# Mutating a minibinder against a DUF4296 protein

The binder covered a largely helical face of the DUF4296 domain-containing protein from Phaeodactylibacter sp., where hydrophobic side chains lay among charged ones, and extended to a neighboring loop. Every structure and binding effect described here was computed, not measured.

Target sequence: MHKWFLGFFVLLFLTIAACKPRPARLPIEEKQLISVLIDVHVAEAAVQGLRGHTKDSIINLYYEQICQIHGLERATFESAMESLREDPVRLEKLYNEVMKEMERREAAQE

Starting binder, 69 residues: SFFRRPLSLYFVLIQYLAELTRRAAEEGLDEEEMYREFRDFWREALDEDEEFDEEEAREWFERHVRRLQ

Modelled complex:
């Protein structure tokens, strides 16, 4: 076996992995992210007062439904949510936009 | 739950910390006084089955308070 063939296979493998890497924090467009965060806010409120396995099961079903509604992979959703926990300036900005959009939707129903 | 804490907790914490930071500048609160008020708010924001963690709260506060000033 030539070492060139081992180098070729390693390069080919890295190319395939590079073509399919999942970035740790794939961006979600801001308008979609606001809609996702409204849904997350409502889901987390709906499970308040529940405990243990029941709470965990129900909130996980809500997260799956949110991903399906928005056409998101679960890993993309989870990475976006974790990145917001680490970025308080962005979190505050988005929180204000979420509250404004919820108020707009409520006013539009009346 | 996949997440250690619900995202809604961090929403209320950052809103409170931003308001606390503005008030602290006006009232001359030092950082330890700010932390005590922030800690008390965090404890009140927890759901019934959630436990308070002082080390987590202090680390989060110290990490983020300067970024809001």
């Amino acid at each position: 076996m030539h070492k060139w063939f081992l180098g070729f296979f390693v390069l080919l493998f890295l190319t395939i992995a590079a073509c399919k890497p999942r970035p740790a924090r794939l961006p979600i467009e801001e308008k979609q992210l606001i809609s996702v965060l409204i849904d997350v806010h409502v889901a987390e409120a709906a499970v308040q007062g529940l405990r243990g396995h029941t709470k965990d099961s129900i909130i996980n079903l809500y997260y799956e439904q949110i991903c399906q509604i928005h056409g998101l992979e679960r890993a993309t959703f989870e990475s976006a949510m974790e990145s917001l926990r680490e970025d308080p300036v962005r979190l505050e900005k988005l929180y204000n936009e979420v509250m404004k959009e919820m108020e707009r939707r409520e006013a539009a129903q009346e | 739950s996949f997440f250690r804490r619900p995202l809604s907790l961090y929403f209320v914490l950052i809103q409170y910390l931003a308001e606390l930071t503005r008030r602290a500048a006006e009232e001359g609160l030092d950082e330890e006084e700010m932390y005590r008020e922030f800690r008390d708010f965090w404890r009140e924001a927890l759901d019934e089955d959630e436990e308070f963690d002082e080390e987590e709260a202090r680390e989060w506060f110290e990490r983020h308070v300067r970024r809001l000033q």

The binder's first helix ran from target E44 and R85 toward Y95. Its third helix met target P88, and an acidic binder loop faced target R51 and K55. Each variant was compared with its parent, the best design up to that point.

## 1. Q15L

Binder Q15, in the first helix, rested against target Y95. Q15L was predicted to be strongly unfavorable for binding. No reliable pose emerged, so the contacts could not explain the loss, and Q15 stayed.

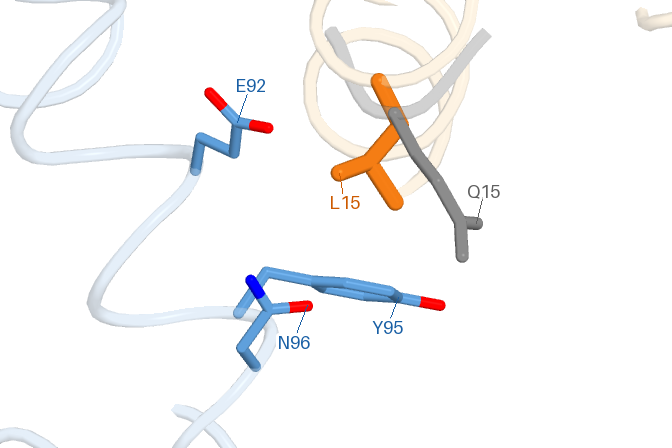
Q15L near target E92, Y95 and N96, with the old side chain gray, the new one orange and target residues blue. Here and below, any dashes link polar atoms that lie close in one sampled model; a bond that most other predictions lack is treated as absent in the text.

## 2. F3S

F3, in the binder's N-terminal loop, lay against target Y63, F77, E78 and M81. Under F3S, predicted affinity went up, and this variant became the parent. Serine made no lasting contact, and binder F2 left target E78, while binder R4 formed a salt bridge with E78 and approached target R85. Removing the ring may have let the loop settle differently.

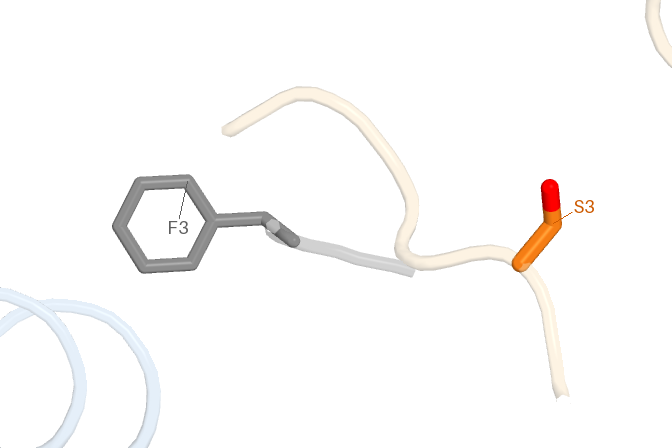
F3S, with the old binder overlaid on the new pose and no target residue near enough to draw.

## 3. L7E

L7, in the first helix, touched target R85 and L91 and made a backbone hydrogen bond to target E44. The predicted call on L7E was greatly reduced binding, so it was dropped. The pose shifted, and glutamate kept the backbone bond, met target V40 and M81, and paired with R85. That salt bridge probably could not repay placing a charge in hydrophobic surroundings.

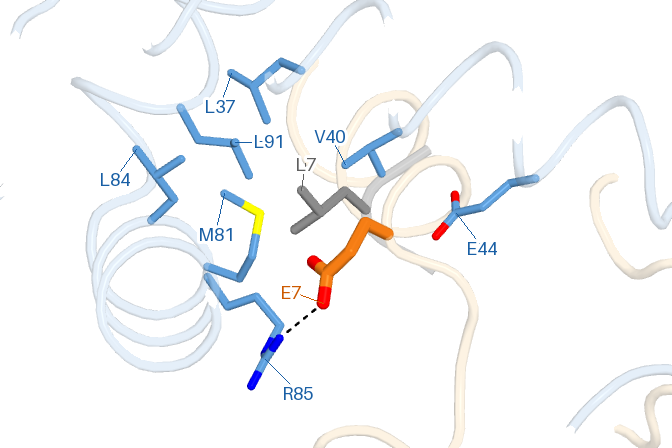
L7E among target L37, V40, E44, M81, R85 and L91.

## 4. Q15R

In the current parent, Q15 leaned on target E92. Grafting on Q15R improved the modelled grip, and it was carried forward. Arginine also lay against E92, while binder S3 gained a hydrogen bond to target R85 and binder R4 lost its contacts. No salt bridge appeared at position 15, but a polar, positive side chain plausibly suited this acidic neighbor better than glutamine or the earlier leucine.

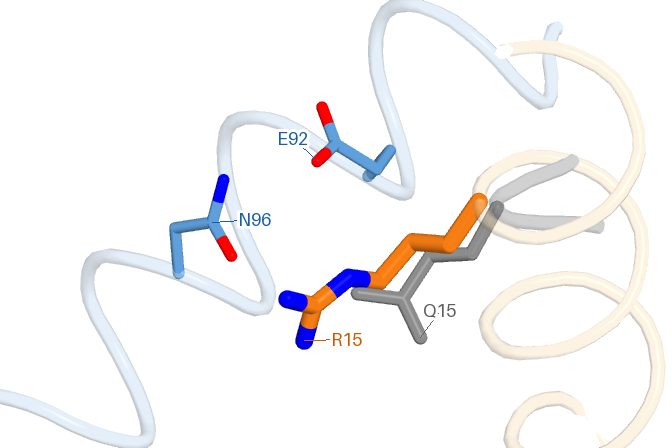
Q15R beside target E92 and N96.

## 5. I14R

I14, in the first helix, sat on target P88 and E92. The predicted affinity with I14R trailed the parent's. Arginine kept both contacts and added a salt bridge to E92, but binder R67 lost its bridge to target D87. Compact hydrophobic packing apparently mattered more here than charge pairing.

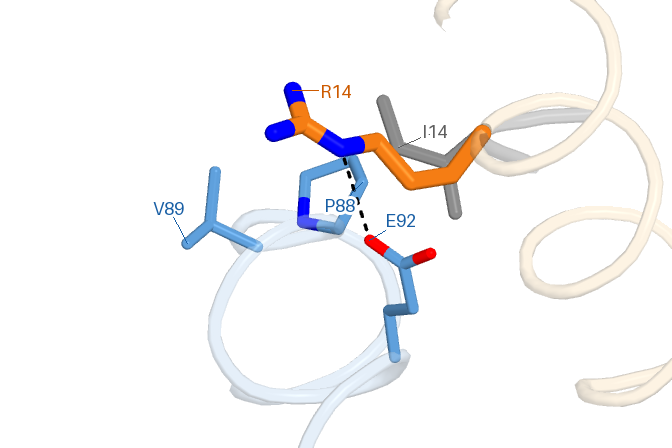
I14R near target P88, V89 and E92.

## 6. E50A

E50, in the binder's acidic loop, formed a salt bridge with target K55. In silico, E50A made little difference to affinity, and the parent was kept. Alanine had no persistent contact, and binder D47 let go of target Q48 and G49. These interactions, probably exposed to water, seemed to contribute little.

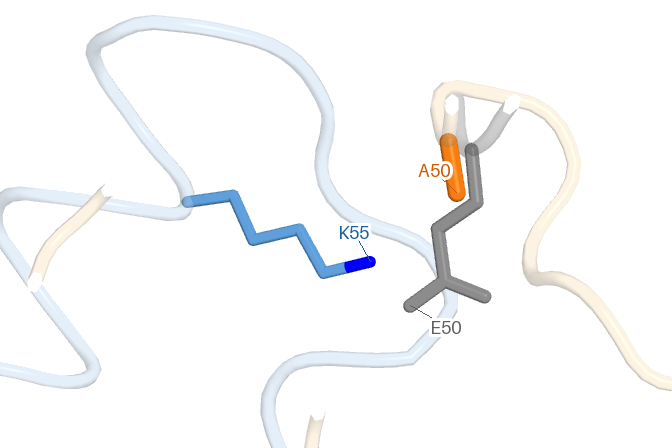
E50A beside target K55.

## 7. I14L

I14L moved the branch point of the side chain resting on target P88 and E92. It was predicted to be highly unfavorable. Leucine traded P88 for target L91, while binder L7 lost L91 and binder R15 lost E92. The altered shape likely disturbed packing along the helix.

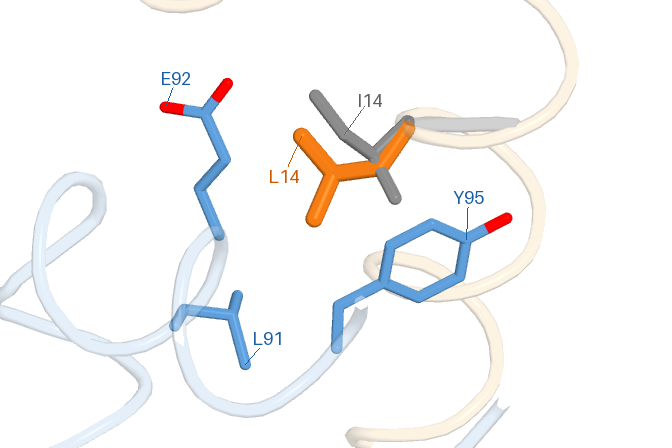
I14L near target L91, E92 and Y95, with the old binder overlaid on the new pose.

## 8. I14V

I14V shortened the same isoleucine over target P88 and E92 by one carbon. Under it, computed affinity went down, so I14 stayed. Valine retained both contacts, though binder S3 lost its bond to target R85. Together, the substitutions suggested that the site needed both isoleucine's branching and its length.

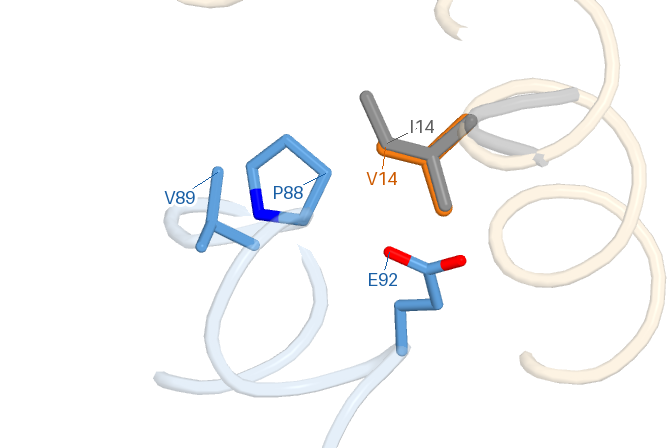
I14V near target P88, V89 and E92.

## 9. L7F

L7F put a ring in place of the leucine touching target R85 and L91. The prediction called for much weaker binding. Phenylalanine additionally reached target L37, M81 and L84, but binder R5 lost its backbone bond to R85, and binder F11 and R15 left target E92. The ring was probably too bulky for the helix to sit as before.

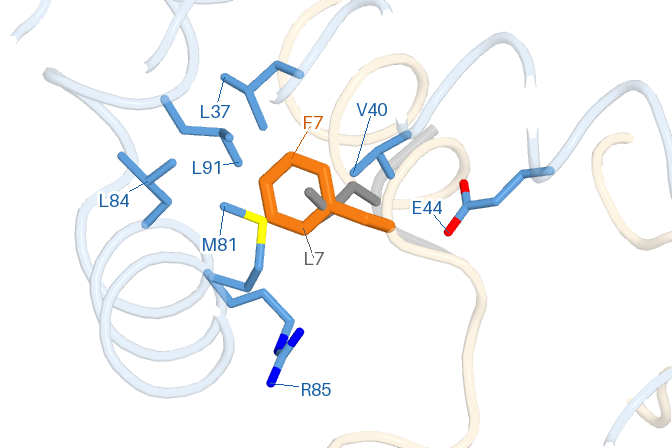
L7F among target L37, M81, L84, R85 and L91.

## 10. F11Y

F11, in the first helix, lay against target E92 and Y95. Adding F11Y tightened the predicted grip, giving a new parent. Tyrosine kept those contacts, reached target M99 and hydrogen-bonded to target N96, although binder S3 lost its bond to R85. The hydroxyl likely suited this partly polar patch.

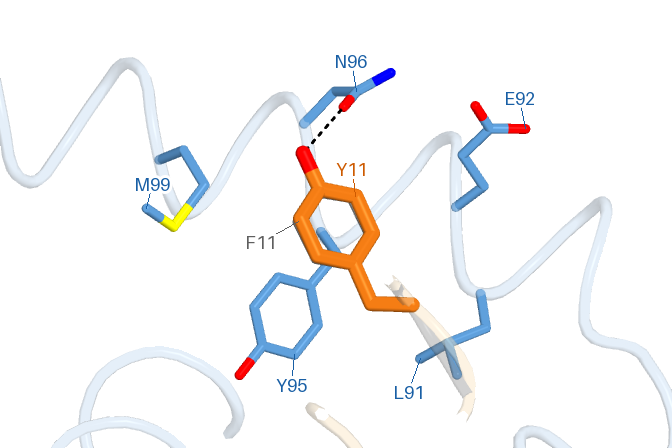
F11Y near target L91, E92, Y95, N96 and M99.

## 11. E48Y

E48, in the acidic loop, formed a salt bridge with target R51. The computed affinity with E48Y roughly equalled the parent's, and it was not adopted. Tyrosine only grazed target G49, suggesting that the bridge was dispensable.

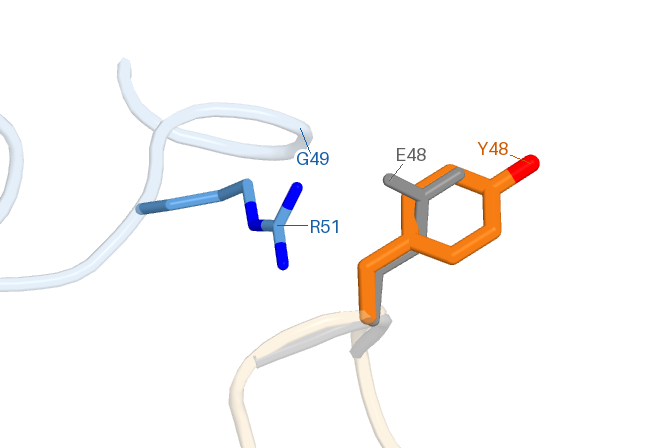
E48Y near target G49 and R51.

## 12. V65A

V65, in the third helix, had no consistent contact with the target. In silico, V65A left affinity essentially unaltered, and the parent stood. Alanine likewise made no contact, as expected away from the interface.

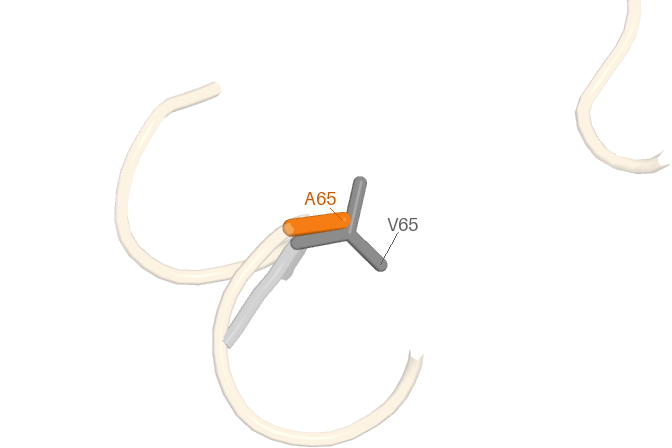
V65A, with no target residue near enough to draw.

## 13. Y10F

Y10, in the first helix, lay against target R85. Y10F was predicted to be about neutral and was not kept. Phenylalanine made the same contact, so the ring apparently sufficed without its hydroxyl.

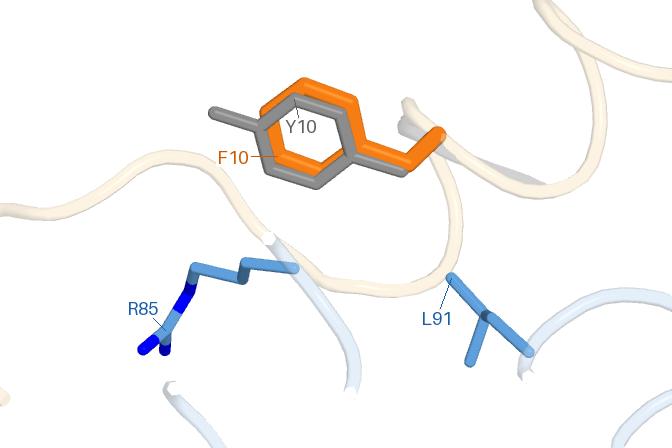
Y10F near target R85 and L91.

## 14. D49S

D49, in the acidic loop, touched target R51, hydrogen-bonded to the backbone of target G52 and formed a salt bridge with target K55. Under D49S, modelled affinity held roughly steady, so the parent remained. Serine touched target G49 and R51, and binder D47 and E48 also lost their salt bridges. Again, this loop's charge pairs seemed to matter little.

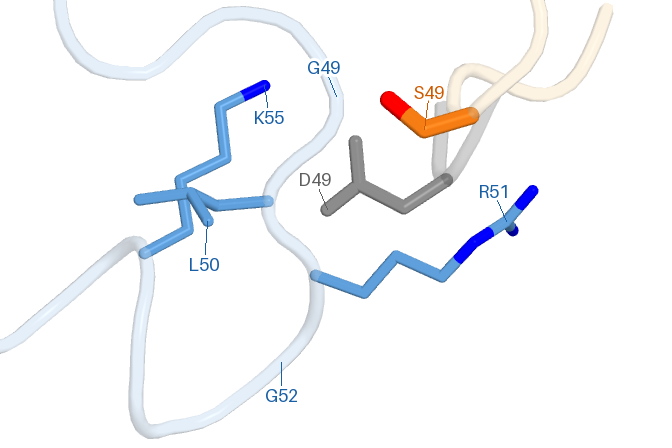
D49S beside target G49, L50, R51, G52 and K55.

## 15. L7F

L7F was tried on the parent now carrying Y11, where L7 still touched target R85 and L91. The predicted call was sharply reduced binding. The ring spread across target L37, M81, L84 and Y95 as well, but binder R5 lost its bond to R85, Y11 left target M99 and I14 left target E92. Crowding again seemed the likely cause.

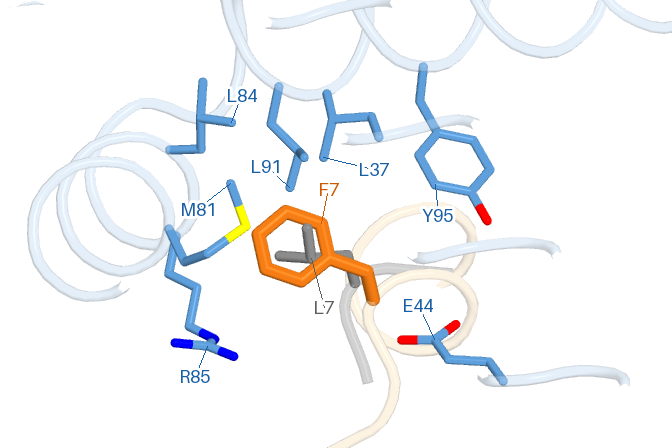
L7F among target L37, M81, L84, R85, L91 and Y95.

## 16. Y11N

Y11 touched target E92, Y95 and M99 and hydrogen-bonded to target N96. Grafting on Y11N left the predicted grip about the same, and Y11 was retained. Asparagine touched only Y95, but binder I14 gained target V89 and binder R15 hydrogen-bonded to the backbone of E92. These neighbors may have compensated for the lost ring and bond.

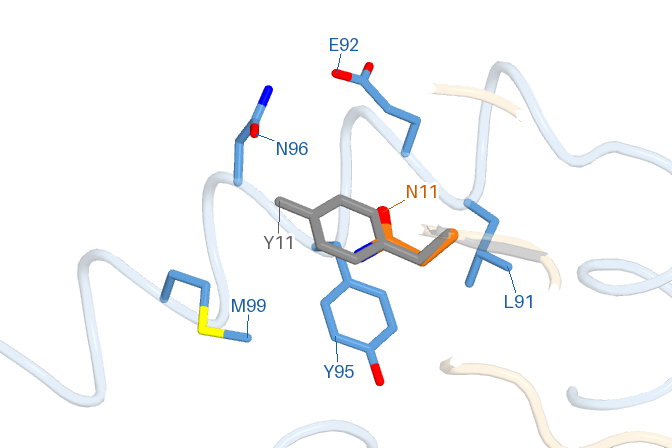
Y11N near target E92, Y95, N96 and M99.

## 17. Y11Q

Y11Q put a longer amide in place of the tyrosine spanning target E92, Y95, N96 and M99. Its computed affinity fell below the parent's. Glutamine touched target L91, E92 and Y95, and binder I14 again gained V89, but binder R15 lost E92. Glutamine apparently offered neither tyrosine's reach nor the help from R15 that accompanied asparagine.

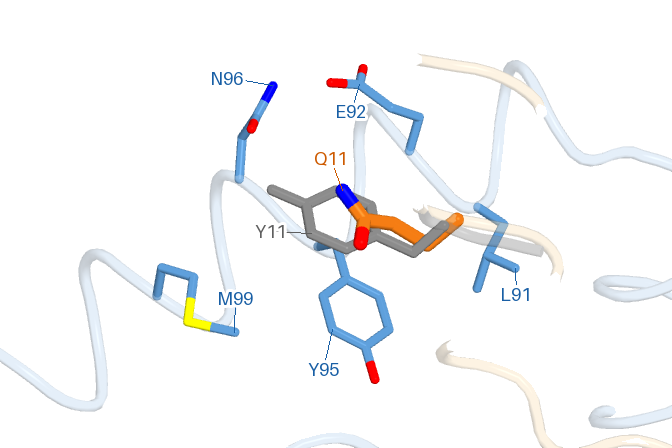
Y11Q near target L91, E92, Y95, N96 and M99.

## 18. H64F

H64, in the third helix, rested on target P88. In silico, H64F lowered affinity and was set aside. Phenylalanine also reached target E92, but the pose shifted, with binder L7 losing target R85 and L91 and binder Y11 losing E92. The larger ring may have unseated the first helix.

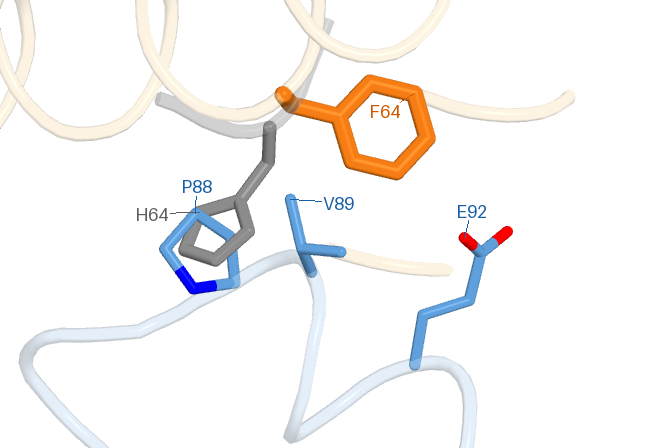
H64F near target P88, V89 and E92, with the old binder overlaid on the new pose.

## What the predictions favor

The best design was variant 10, combining F3S, Q15R and F11Y. It had a confidently modelled interface and was predicted to bind far better than the start.

Final binder: SFSRRPLSLYYVLIRYLAELTRRAAEEGLDEEEMYREFRDFWREALDEDEEFDEEEAREWFERHVRRLQ

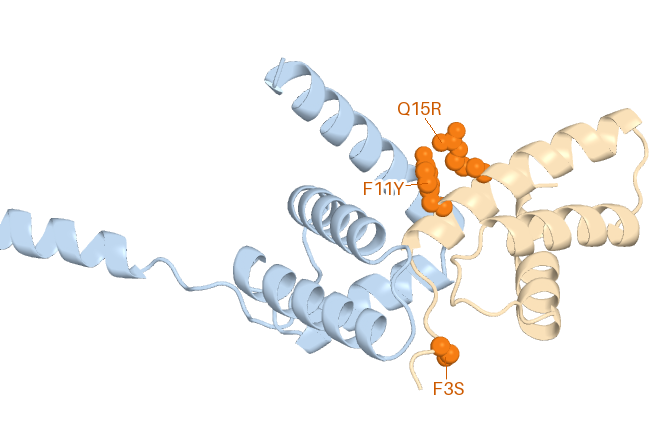
The final complex, with the target pale blue, the binder pale orange and side chains that differ from the start as orange spheres.

The predictions favored a closely fitted first helix, with leucine at binder position 7 against target R85 and L91, and isoleucine at 14 over target P88 and E92. Binder L7 and S8 hydrogen-bonded to target E44, though S8 was never varied. Position 15 preferred arginine beside target E92, position 11 did best with tyrosine or asparagine, and either ring tested served at 10. Serine was favored over phenylalanine at 3, and histidine over phenylalanine at 64. Individual charges in the acidic loop were expendable.

The changes to avoid were charge or aromatic bulk at 7, arginine, leucine or valine at 14, leucine at 15 and glutamine at 11. Added contacts and salt bridges did not improve predicted binding when the first helix lost its fit.